A binder to this site on the DUF4440 domain-containing protein faces a mixed chemical surface. A helix presents acidic and basic groups side by side, while nearby loops and strands offer exposed backbone, a histidine and a few aliphatic side chains. The problem is to cover the nonpolar parts while finding partners for the polar groups that lose their water.

The target sequence is: MNNDSTVIKELEAQRYLAMRQGDLPAFERLSHPQLTYVHSNGVQDSLSSYLSKCRDGLYVYHRIDHLIHQVRCSGDTALVFGEMSADITSHGVAKTIHNRTLTVWVKAGLQWQFFAYHPTPMAKPSAL

The starting design, a 64-residue minibinder, is: SRKRRFVRRAKKLLELFAKYSKNPNARRIARHMLRRLAKAKEEDKVRVVANGIEAVIAILTGAQ

In silico complex, binder last:
């Protein structure tokens, strides 16, 4: 078993848990300062704008389920291919989303940091 | 100051959306952000009102 792969799976789970709990300090600690966060509607946030919108109640996660299909580690970079399903309130509008996902983690020093997130909407969940 | 003028103008715009927008989600989010603005510390007012304008635009353009 690849130790990096196991660590990355744990960090991915911690990231989704922080999002569901609204634990913004935990999310920030997991994140690279130059995070690029793409939403399934194509909107892009930085770490600071994502956190700001969460603080203002514009992104609220009521349920998140996720599935990791593959982790590919190469040096200081890890790619997580998976799916997620969530019940959210976005800009005051409740909806359910289903996405195929790519998450990028980069190693800075001794710690992996959440660097990029890029979802693709699914009309129907395949595994969730 | 320049920041206080921006907040005042953006607040007025949110009030207009809250009252006159034909989109019910735009009216609702504008009211939500006006409530947040009213409770916000001075240092946060620029951020809150900017997020409010962006949220209304996101709803009106279907980008939420």
């Amino acid at each position: 078993m690849n130790n990096d792969s196991t660590v990355i799976k744990e960090l991915e789970a911690q990231r989704y848990l922080a999002m569901r709990q609204g634990d913004l300090p935990a999310f920030e600690r997991l994140s690279h300062p130059q995070l690029t966060y793409v939403h399934s509607n194509g909107v892009q946030d930085s770490l600071s704008s994502y956190l700001s919108k969460c603080r203002d109640g514009l992104y609220v996660y009521h349920r998140i389920d996720h599935l990791i299909h593959q982790v590919r580690c190469s040096g200081d970079t890890a790619l997580v291919f998976g799916e997620m399903s969530a019940d959210i309130t976005s800009h005051g509008v409740a909806k359910t989303i289903h996405n195929r996902t790519l998450t990028v983690w980069v190693k800075a020093g001794l710690q992996w940091q959440f660097f990029a997130y890029h979802p693709t909407p699914m009309a129907k969940p395949s595994a969730l | 100051s320049r920041k206080r003028r921006f907040v005042r103008r953006a607040k007025k715009l949110l009030e207009l959306f809250a009252k006159y927008s034909k989109n019910p989600n735009a009216r609702r989010i504008a009211r939500h952000m006006l409530r947040r603005l009213a409770k916000a510390k001075e240092e946060d007012k620029v951020r809150v009102v900017a997020n409010g304008i962006e949220a209304v635009i996101a709803i009106l353009t279907g980008a939420q």

All structures and binding effects described here are predicted by computation, and none is measured in the laboratory. The binder meets the site with its second and third helices and its C-terminal loop. Each variant is made from, and compared with, the best design so far, called the parent.

## Lysine at 54

Were the binder to change glutamate 54 to lysine, the predicted result would be a loss of binding. Glu54, on helix 3, forms a salt bridge with the target's Lys53. The variant has no reliable pose, plausibly because like charges now face each other. The parent stays.

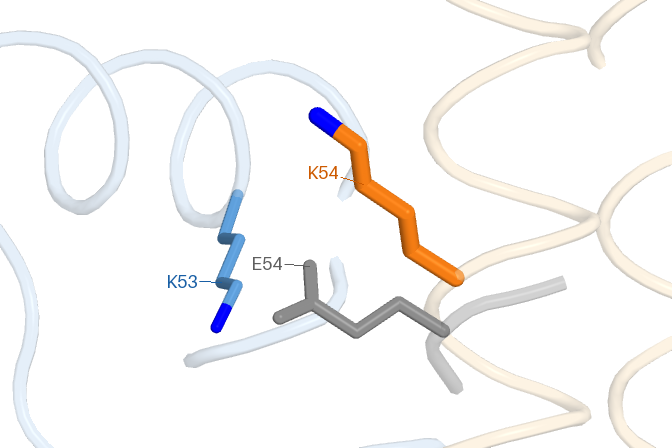
Glutamate 54 (gray) to lysine (orange), beside the target's Lys53 (blue). The close-ups each come from a single predicted structure, whose polar contacts are dashed; a bond that most other predictions lack is treated as absent in the text.

## Aspartate at 51, glutamine at 59

With asparagine 51 changed to aspartate and isoleucine 59 to glutamine, predicted binding falls. On helix 3, Asn51 hydrogen-bonds to the target's Ser52 and Asp56, while Ile59 grazes its His91. The variant cannot be placed with confidence and is dropped. Repulsion from Asp56 is a possible cause, but this pairing does not separate the two changes.

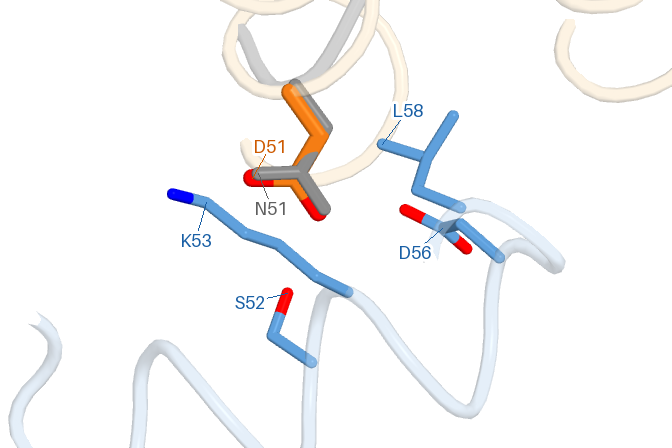
Asparagine 51 to aspartate, overlaid on the parent's pose near target Ser52, Lys53, Asp56 and Leu58.

## Histidine at 51

The computed outcome of changing asparagine 51 to histidine is weaker engagement of the target. No dependable pose emerges. Histidine can donate and accept hydrogen bonds, but its larger ring may not fit where the amide meets target Ser52 and Asp56. Asparagine is retained.

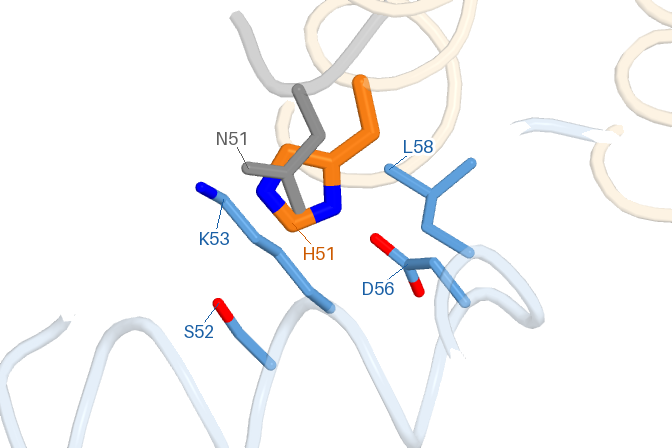
Asparagine 51 to histidine, with target Ser52, Lys53, Asp56 and Leu58.

## Lysine at 50

Here is what changing alanine 50 to lysine does: it leaves predicted affinity about the same. Neither side chain makes a lasting target contact from this position on helix 3, so the added charge appears to have no partner. The change is not kept.

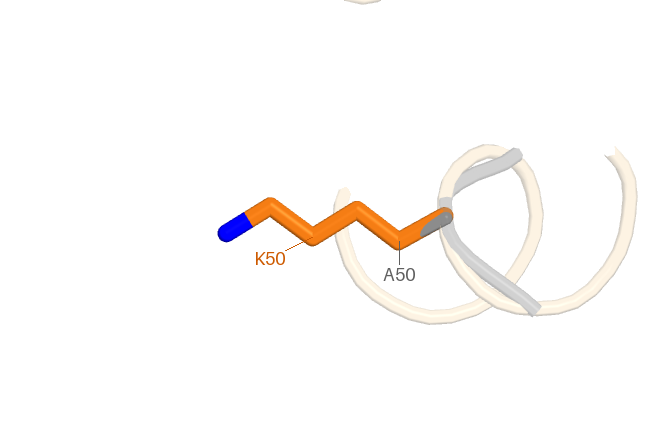
Alanine 50 to lysine, with no target residue close enough to draw.

## Methionine at 63

Given the change of alanine 63 to methionine, the variant is expected to surpass the parent in binding. This loop residue keeps its backbone hydrogen bond to target Asn41, and elsewhere the binder's Glu54 gains a hydrogen bond to target His91. The methionine side chain shows no new contact, so the benefit may be indirect. This variant becomes the parent.

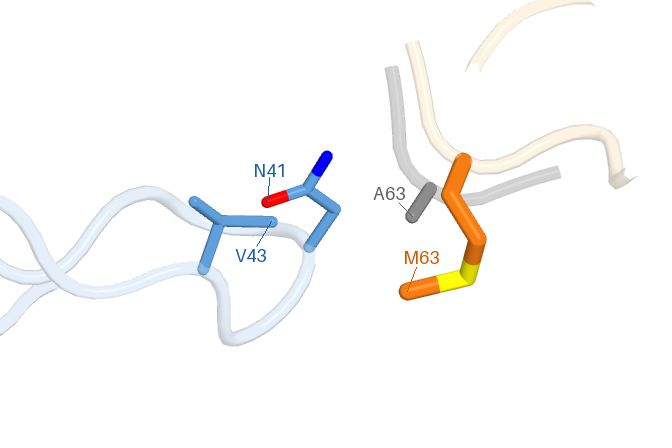
Alanine 63 to methionine, near target Asn41 and Val43.

## Tyrosine at 32

Were the binder to change histidine 32 to tyrosine, the result would be a large improvement in predicted binding. Both residues hydrogen-bond from helix 2 to the backbone of target Asp56, and the binder's Met63 now rests against target Val43. The longer phenol may make the bond with better geometry, though the contacts hardly explain so large a gain. Tyr32 is carried forward with Met63.

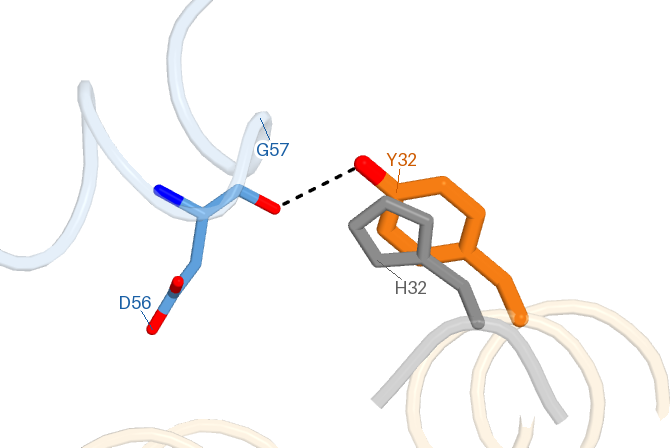
Histidine 32 to tyrosine, beside target Asp56 and Gly57.

## Lysine at 54 revisited

With glutamate 54 changed to lysine in this parent, modelled binding falls steeply. The carboxylate now engages both Lys53 and His91 of the target, and the lysine variant finds no reliable pose. Charge reversal probably has more to disrupt here than in the starting design. Glu54 stays.

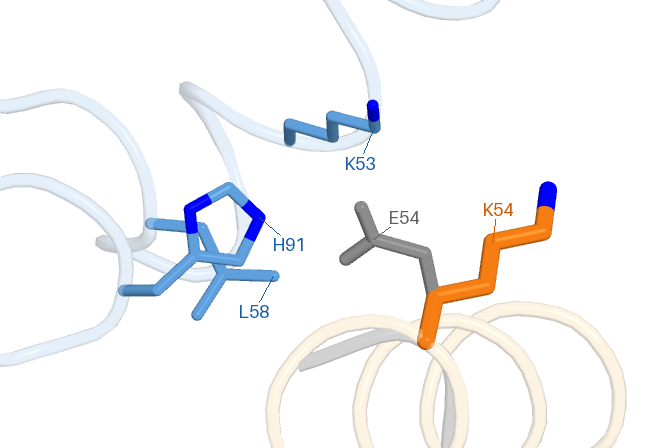
Glutamate 54 to lysine, overlaid on the parent's pose near target Lys53, Leu58 and His91.

## Proline at 47

The predicted outcome of changing arginine 47 to proline is a large loss of binding. Arg47 lies against target Ser52 and forms a salt bridge with Asp56, whereas proline only brushes them. The binder's Tyr32 and Met33 gain some packing, but its Asn51, Glu54 and Met63 lose contacts with the target's Ser52 backbone, His91 and Val43, respectively. Besides removing a charge, proline may distort helix 3. The parent is retained.

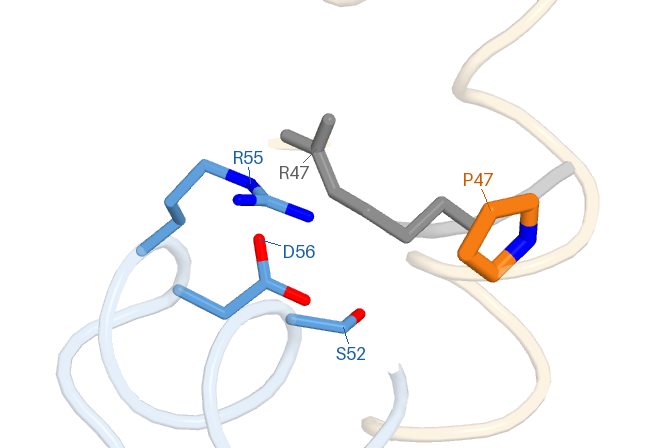
Arginine 47 to proline, with target Ser52, Arg55 and Asp56.

## Aspartate at 25

Changing asparagine 25 to aspartate keeps computed affinity roughly unchanged. Either residue sits against target Val93 from helix 2, which suggests that size matters more than charge at this contact. The parent keeps Asn25.

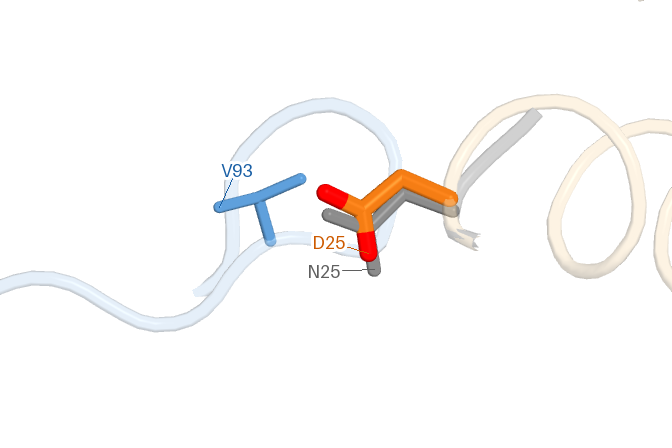
Asparagine 25 to aspartate, beside target Val93.

## Arginine at 51

Given the change of asparagine 51 to arginine, the variant is expected to bind far less well than the parent. Here Asn51 hydrogen-bonds to target Ser52, including its backbone, and to Asp56, while touching Leu58. Arginine could in principle pair with Asp56, but no credible pose results, perhaps because it is too long for the space. It is discarded.

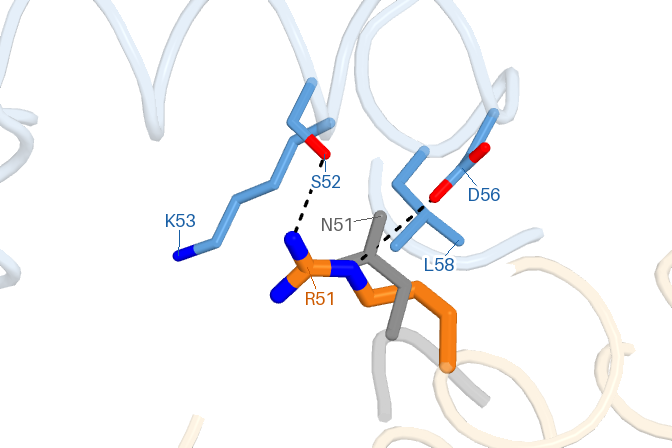
Asparagine 51 to arginine, with target Ser52, Lys53, Asp56 and Leu58.

## Arginine at 59

Were the binder to change isoleucine 59 to arginine, the predicted result would be a severe loss of binding. Ile59 only skims target His91, yet the variant cannot be placed reliably. That light contact does not explain the loss; a long, charged side chain may be hard to accommodate here. The parent stands.

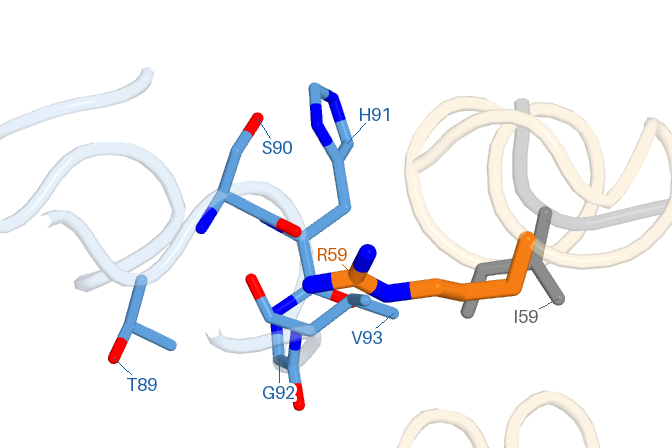
Isoleucine 59 to arginine, overlaid on the parent's pose near target Ser90, His91, Gly92 and Val93.

## Aspartate alone at 51

With asparagine 51 changed to aspartate, predicted binding falls sharply. The pose becomes uncertain although the side chain's shape is nearly preserved. Aspartate lacks the amide's hydrogen-bond donor and brings negative charge beside target Asp56, so this position seems to depend on chemistry as well as size. Asn51 remains.

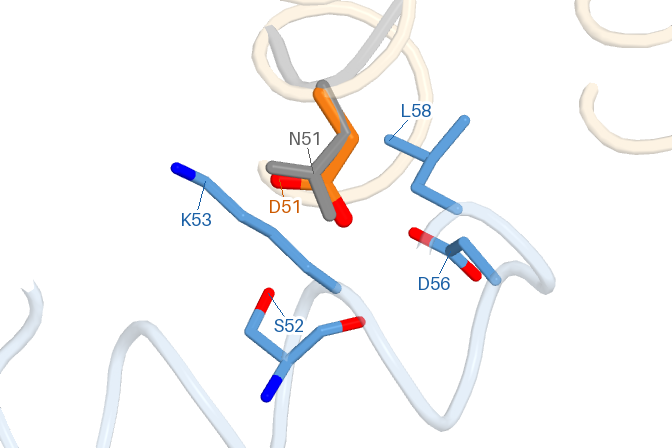
Asparagine 51 to aspartate, overlaid on the parent's pose beside target Ser52, Lys53, Asp56 and Leu58.

## Valine at 26, leucine at 59

The computed outcome of changing alanine 26 to valine and isoleucine 59 to leucine is improved binding. Leu59 packs against target His91, which isoleucine scarcely reaches, while position 26 on helix 2 has no persistent target contact before or after. Leucine's different branching may fit better, but valine could contribute within the binder, and neither is tested alone. Both pass into the new parent.

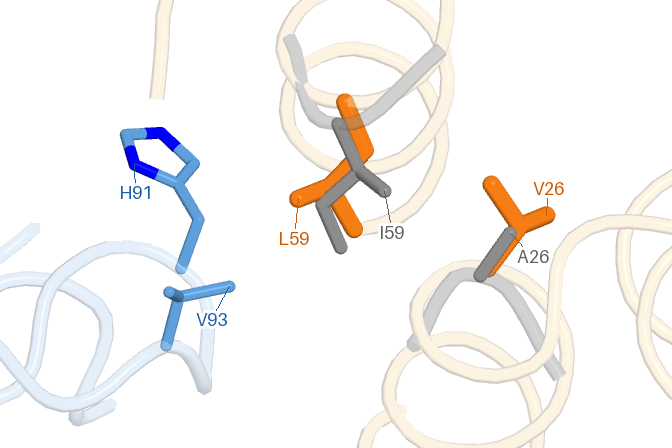
Isoleucine 59 to leucine and alanine 26 to valine, with target His91 and Val93.

## Alanine at 33

Here is what changing methionine 33 to alanine does: it greatly lowers predicted affinity. Met33, on helix 2, lies against target Asp56; alanine loses that contact and the pose shifts. The binder's Arg28 and Tyr32 give up hydrogen bonds to the target backbone at Gly92 and Asp56, and its Ile29 leaves target Leu58. New packing along the target's His91 to Val93 does not compensate. Methionine's bulk appears to position the helix, and it is kept.

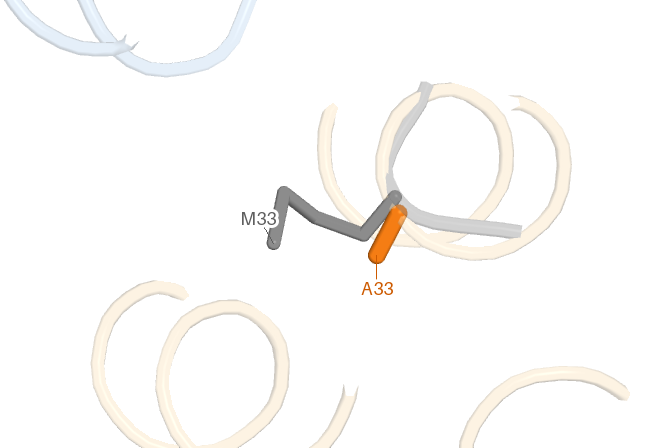
Methionine 33 to alanine, with the parent overlaid on the variant's pose and no target residue near enough to draw.

## Lysine at 55, asparagine at 64

Given the changes of alanine 55 to lysine and glutamine 64 to asparagine, the variant is expected to fall far short of the parent in binding. Ala55, on helix 3, meets target Leu58. The terminal Gln64 bonds through its backbone to target Asn41 and Lys95 and rests on His91 and Val93. No trustworthy pose remains. Lysine may crowd Leu58, or the shorter asparagine may lose packing; the effects are not separated. Neither change is kept.

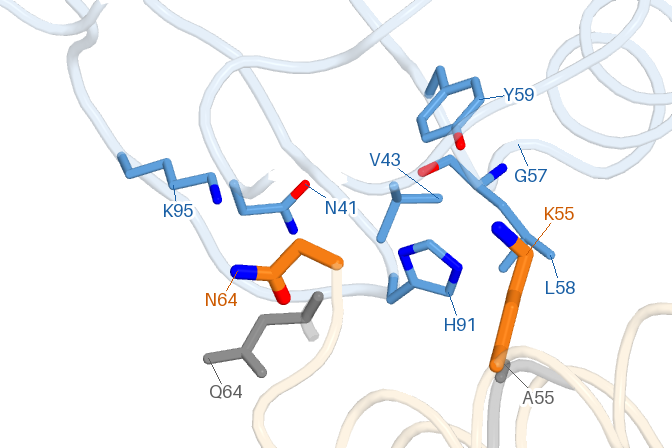
Alanine 55 to lysine and glutamine 64 to asparagine, overlaid on the parent's pose near target Asn41, Leu58, His91 and Lys95.

## Phenylalanine at 59

Were the binder to change leucine 59 to phenylalanine, the modelled result would be a large loss of binding. Leucine fits against target His91, whereas the aromatic variant has no convincing pose. Nonpolar character alone seems insufficient, and the rigid ring is probably too bulky. Leu59 stays.

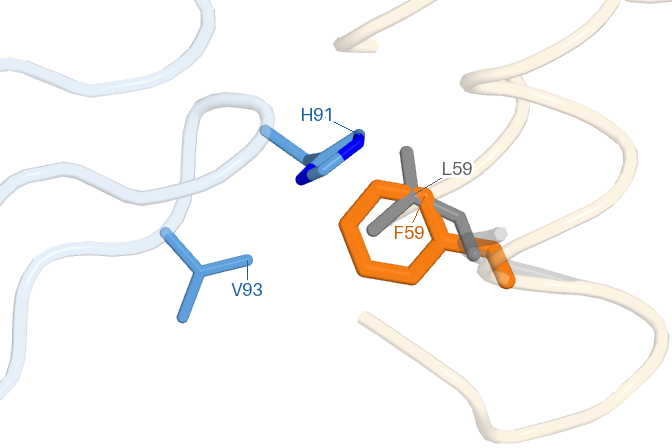
Leucine 59 to phenylalanine, beside target His91 and Val93.

## What the site asks of a binder

The best design carries Val26, Tyr32, Leu59 and Met63. It is predicted to bind far better than the starting design, with a confidently modelled interface.

Its sequence is: SRKRRFVRRAKKLLELFAKYSKNPNVRRIARYMLRRLAKAKEEDKVRVVANGIEAVIALLTGMQ

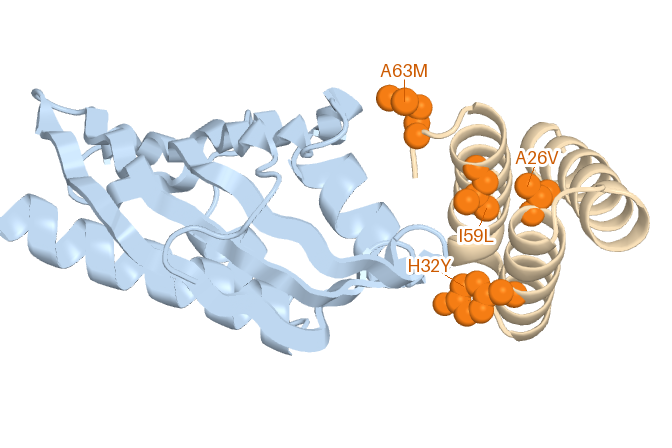
The final complex, with the target pale blue, the binder pale orange and side chains that differ from the start as orange spheres.

Against the target's helix, the predictions favor matched polar groups on the binder: glutamate at 54 for Lys53, arginine at 47 for Asp56, and a compact, neutral amide at 51 for Ser52 and Asp56. The binder's Arg36 also pairs with Asp56, though it is never varied. On helix 2 they favor tyrosine at 32 to reach the target backbone and methionine's bulk at 33. Methionine at 63 suits the contact with target Val43, and leucine at 59, introduced together with Val26, suits target His91. Ala55 and Gln64 are best retained, on the evidence of a joint change, while positions 25 and 50 tolerate the charges tried.

The predictions disfavor a positive charge at 54, an acidic or larger residue at 51, proline at 47, truncation at 33, and a long charged or aromatic side chain at 59.